Q: The target is a bacterial DUF3368 domain-containing protein: MPNWKSTLPSMDKRIVINTGPLIALMRMKALEIPGKLDLTFITPEEVRRELDDGASVGYPPVRPVWLSYQRLQSPLPTLVTSVLDAGEAAVIQLAIDEGIAQVCIDELKGRRMARAVGLKVTGALGLLGKAKREGIISEVRPYLDRALQTGIRYHPDLVQRFLEALGE

The starting binder is a nanobody: QVQLQESGGGLVQPGGSLRLSCAASGFTISNKVLYWVRQAPEKGLEWVSTIFVLVGKTYYKDSVKGRFTVSRDNAKNTLYLQMNSLKPEDAAQYYCAAYVEVDGEQNLYRGQGTQVTVSS

Where do they meet?

A: The nanobody covers the target's N-terminal stretch, a helix end and loop around Ile96 to Ala101, and a segment around Ala116 to Lys120. Numbering runs sequentially along each chain, without an antibody scheme. All structures here are computed, so every effect on binding is a prediction rather than a measurement.

Q: True or false: Y35R/Q106M is predicted to bind better than the starting design.

A: False, it is predicted to bind far worse. Originally, binder Tyr35 rests against target Ala101, and binder Gln106 hydrogen-bonds to the backbone of target Leu119 and Val121. The variant has no reliable modelled placement. Burying a charge or losing the amide could each be costly, but their effects cannot be separated. The starting design remains the parent, the best so far, on which the next variant is built.

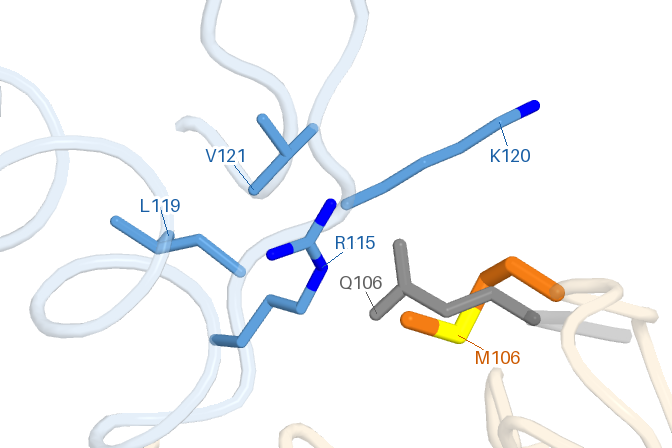
Q106M is shown near target Arg115 and Leu119 to Val121, with the old side chain gray, the new one orange and target residues blue. Only one of the repeated predictions is pictured each time, with dashes for its possible hydrogen bonds; the description keeps to bonds found in a majority of the models.

Q: What would you expect N31D to do to binding, if anything?

A: Probably weaken it. Asn31, in the binder's CDR1, hydrogen-bonds to the backbone of target Ala116, and its own backbone bonds to that of target Gly118. Aspartate loses both bonds and only grazes target Ala116 and Val117. Its side chain cannot donate a hydrogen bond, which likely matters here.

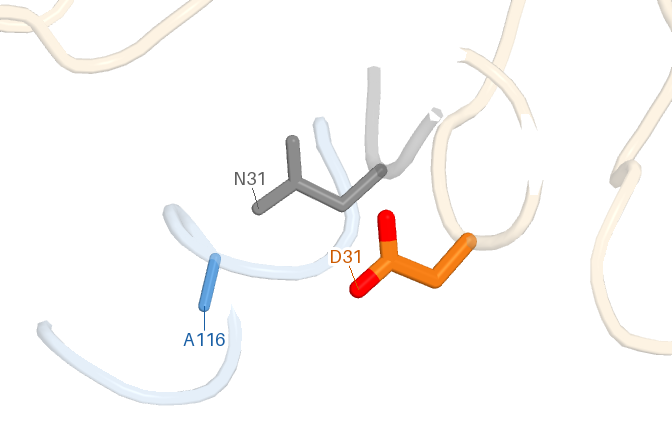
N31D is shown beside target Ala116.

Q: Is F52N/Y59N predicted to bind more strongly?

A: No, it appears to bind much more weakly. In the parent's CDR2, Phe52 lies against target Ile96, Gly99 and Leu119, while Tyr59 hydrogen-bonds to the backbone of target Ile96 and Asp97. No dependable arrangement emerges for the variant. Two small polar side chains probably cannot replace the rings, though neither mutation can be blamed individually.

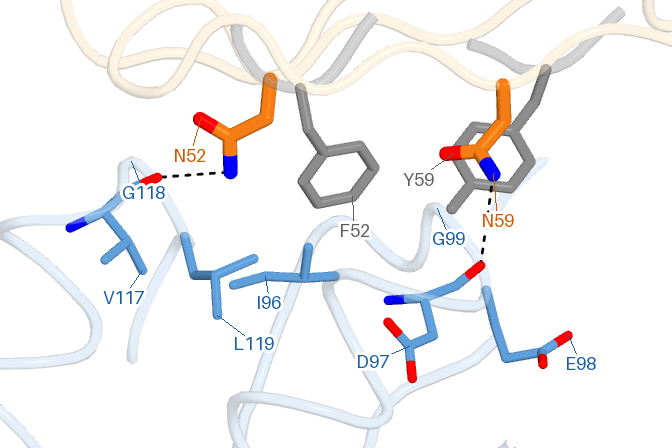
F52N/Y59N is shown with target Ile96 to Gly99 and Val117 to Leu119.

Q: Is V33T expected to bind worse than the parent?

A: Yes, the prediction is worse. Binder Val33, in CDR1, sits against target Gly118. Threonine keeps that contact and adds a hydrogen bond to the glycine's backbone, while binder Leu45 loses touch with target Thr7. The new bond may not repay the cost of stripping water from a hydroxyl.

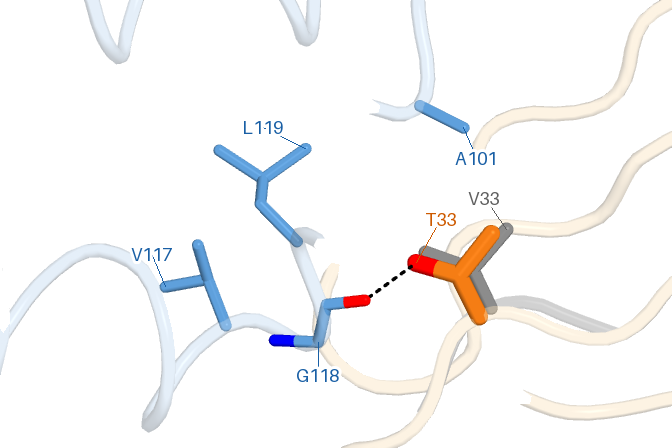
V33T is shown with target Ala101 and Val117 to Leu119.

Q: True or false: Y59H would outperform the parent in predicted binding.

A: True, it is predicted to outperform it. The binder's histidine keeps the hydrogen bond to the backbone of target Ile96, trades the one to Asp97 for one to Gly99, and lies along target Asp97 to Gly99. The smaller polar ring seems to suit this helix end. Binder Lys57 also gains contact with target Ile96, although some framework contacts with target Pro2 and Trp4 disappear. This variant becomes the parent.

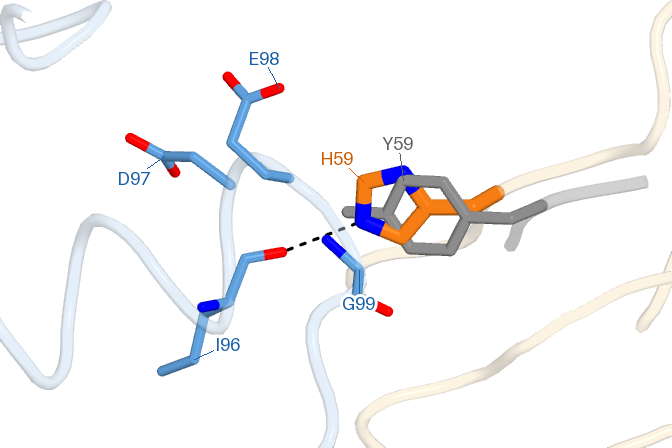
Y59H is shown with target Ile96 to Gly99.

Q: How would you expect V33Y to affect binding strength?

A: Probably weaken it greatly. Binder Val33 fits against target Gly118, whereas the tyrosine variant cannot be placed with confidence. The ring is plausibly too large. Together with the threonine result, this suggests a spot for a small nonpolar side chain.

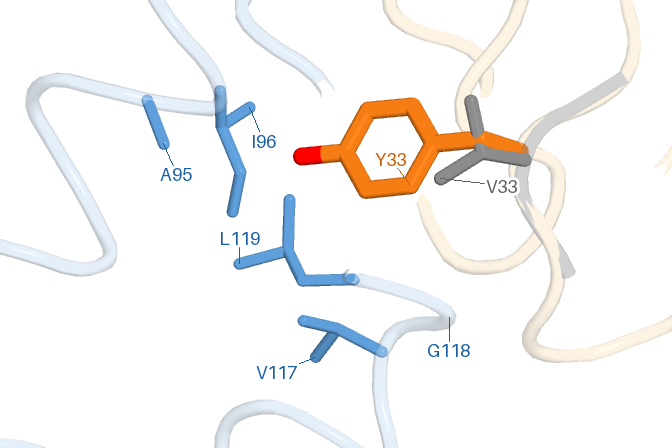
V33Y is laid onto the parent's pose, near target Ala95, Ile96 and Val117 to Leu119.

Q: Is L108I predicted to bind more tightly?

A: No, it appears comparable. Leu108, in the binder's CDR3, touches target Leu8. Isoleucine keeps that contact and reaches target Trp4, and binder Leu45 picks up target Trp4 and Thr7. These additions bring no clear benefit, so the parent stays.

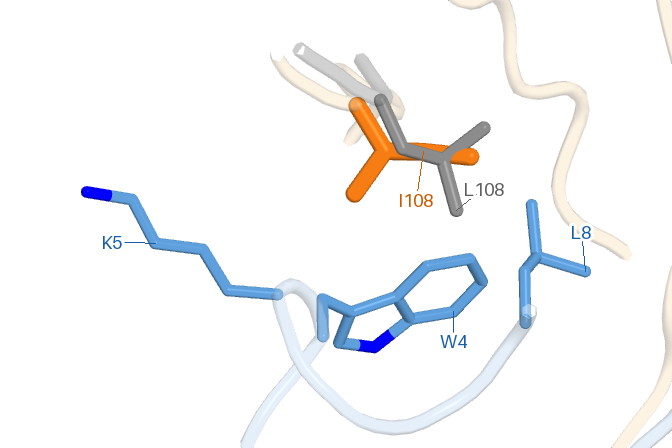
L108I is shown with target Trp4, Lys5 and Leu8.

Q: Is L108Q a worse binder than the parent in the predictions?

A: No, it is predicted to be about equivalent. Glutamine rests on target Leu8 as leucine does. Tolerance of a polar side chain suggests that this position is partly exposed. The binder keeps Leu108.

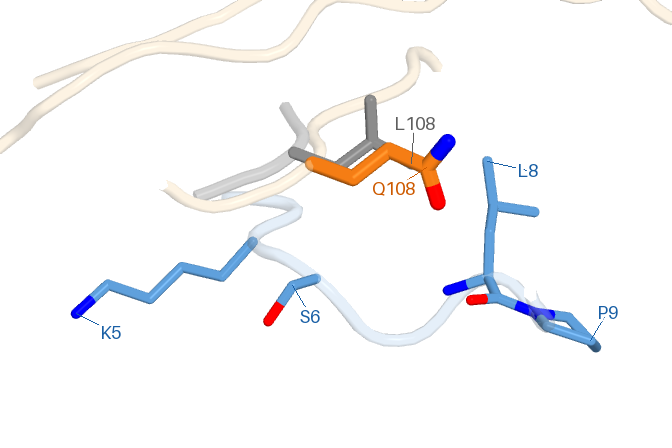
L108Q is shown with target Lys5, Ser6, Leu8 and Pro9.

Q: True or false: N31S is expected to bind better than the parent.

A: False, it is expected to underperform. Serine loses binder Asn31's hydrogen bonds to target Ala116 and Gly118 and merely brushes that segment, perhaps because it is too short. New contacts elsewhere, with target Trp4 and Ala101, do not compensate.

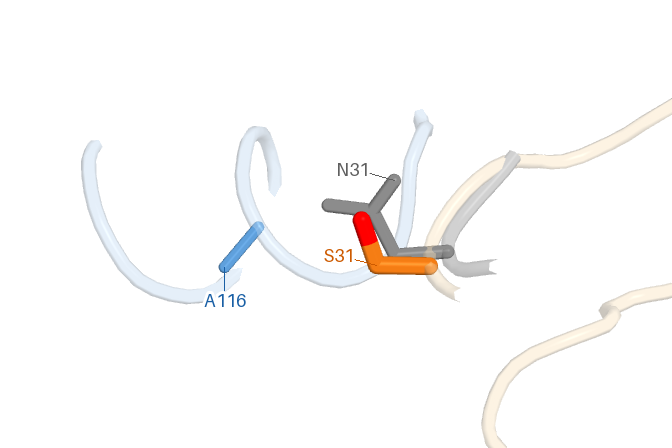
N31S is shown beside target Ala116.

Q: What effect on binding, if any, would you expect from F52I?

A: Probably a large weakening. Binder Phe52 spans target Ile96, Gly99 and Leu119, but isoleucine reaches only Ile96. Hydrophobicity alone seems insufficient, with the ring's breadth needed to bridge the two target segments. Added framework contacts with target Trp4 do not rescue it.

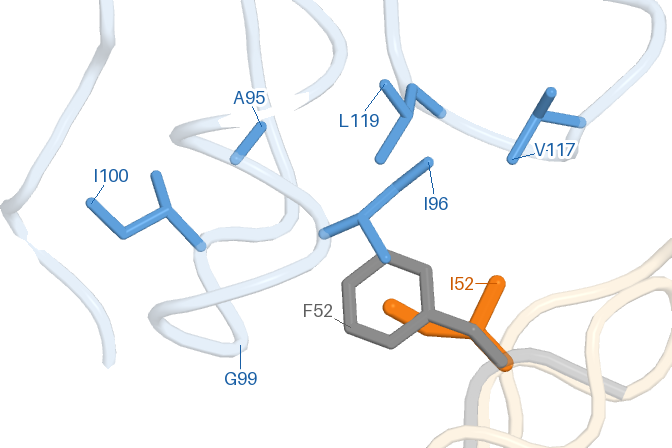
F52I is shown with target Ala95, Ile96, Gly99, Ile100, Val117 and Leu119.

Q: Is L34M/E101D predicted to bind more strongly?

A: Yes, it appears to. Binder position 34, in CDR1, makes no consistent target contact as leucine or methionine. In CDR3, Glu101 forms a salt bridge with target Arg115, which the shorter aspartate scarcely reaches. The contacts do not explain the gain, and neither mutation can take the credit alone. Both pass into the new parent.

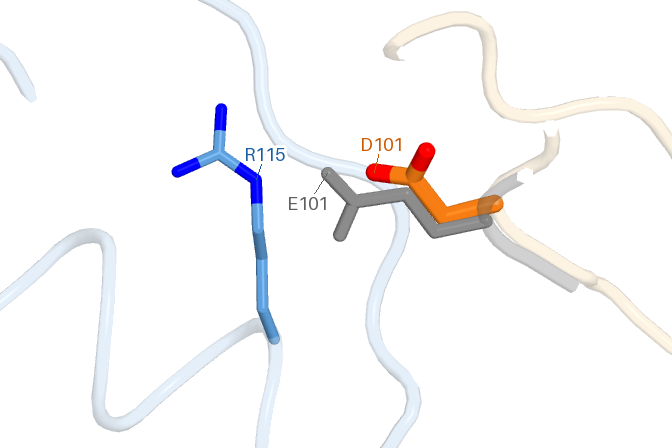
E101D is shown beside target Arg115.

Q: Is N31G/H59Y predicted to be worse at binding than this parent?

A: Yes, far worse. The binder's glycine keeps the backbone bond to target Gly118 but loses the one to Ala116. Its restored tyrosine bonds to target Asp97 instead of Gly99, and binder Lys57 loses contact with target Ile96. Earlier variants suggest both mutations could hurt, but their shares are unknown.

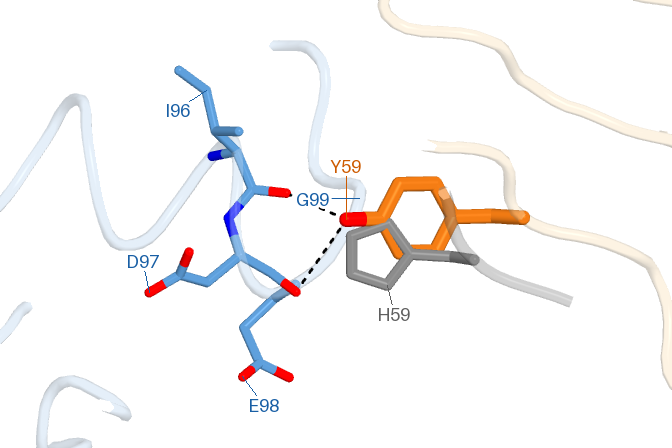
H59Y is shown with target Ile96 to Gly99.

Q: True or false: Y99A would beat the parent in modelled binding.

A: True, it is predicted to beat it. Tyr99, in the binder's CDR3, leans on target Ala101 and Lys120, whereas alanine makes no lasting contact. Binder Gln106 also loses its hydrogen bond to target Val121, and binder Val37 its contact with target Met11. These losses do not account for the improvement, though removing the ring might relieve crowding. The variant becomes the parent.

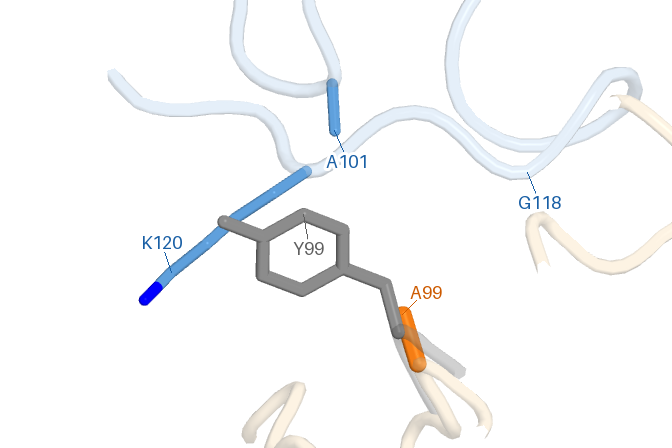
Y99A is shown with target Ala101, Gly118 and Lys120.

Q: What would you expect H59I to do to binding?

A: Probably weaken it sharply. Binder His59 hydrogen-bonds to the backbone of target Ile96 and Gly99, while isoleucine only touches Gly99. Histidine and tyrosine both offer this helix end a ring with a hydrogen-bonding group, which is likely what isoleucine is missing.

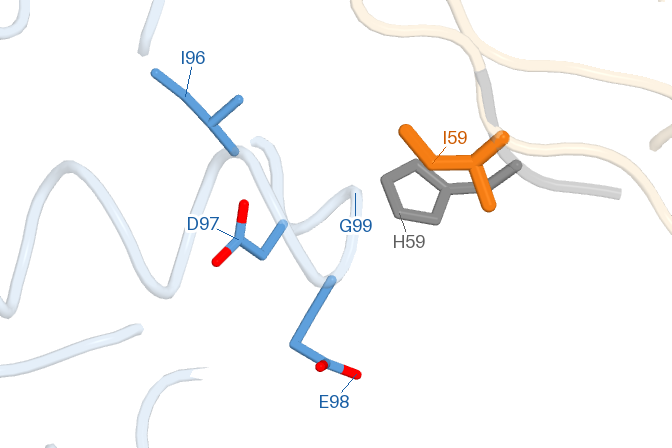
H59I is shown with target Ile96 to Gly99.

Q: Is Y35M predicted to strengthen binding?

A: No, it appears comparable. In this parent, binder Tyr35 touches target Leu8. Methionine has no persistent contact, but the binder's framework gains contacts with target Leu8 and Met11 and a backbone hydrogen bond to target Ser6. These may offset the loss. The mutation is not kept.

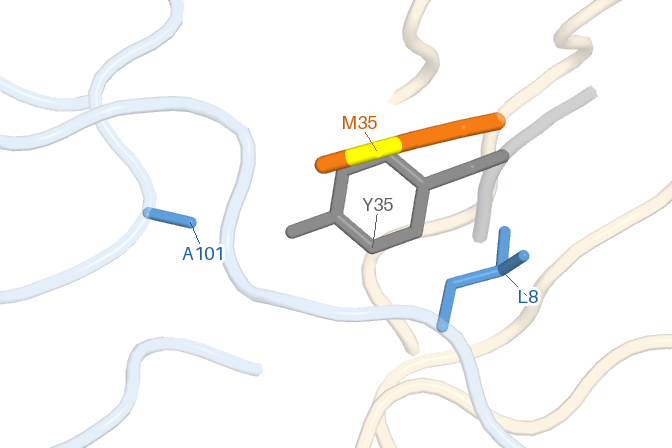
Y35M is shown with target Leu8 and Ala101.

Q: Which design is best overall?

A: The one carrying L34M/Y59H/Y99A/E101D, which has a confidently modelled interface and is predicted to bind far better than the start: QVQLQESGGGLVQPGGSLRLSCAASGFTISNKVMYWVRQAPEKGLEWVSTIFVLVGKTHYKDSVKGRFTVSRDNAKNTLYLQMNSLKPEDAAQYYCAAAVDVDGEQNLYRGQGTQVTVSS

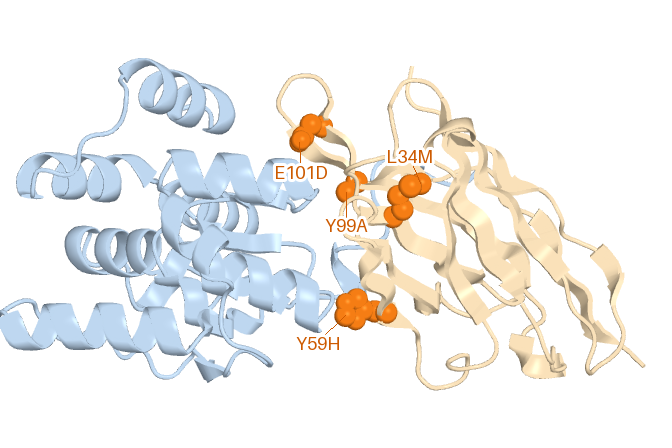
The final complex is shown with the target pale blue, the binder pale orange and the side chains that differ from the start as orange spheres.

Q: What does this target want from a binder?

A: The predictions favor hydrogen bonds to its backbone, supported by well-fitted nonpolar side chains. In CDR2, that means His59 bonding to target Ile96 and Gly99, and the broad ring of Phe52 bridging target Ile96 and Leu119. In CDR1, it means the amide of Asn31 at target Ala116, and small, nonpolar Val33 against target Gly118.

Binder positions 35 and 108 tolerate some change, position 99 does better with alanine than tyrosine, and extra contacts with target Trp4 bring no evident reward. The predictions argue against replacing the binder's Asn31, adding bulk or polarity at 33, or removing the rings at 52 and 59.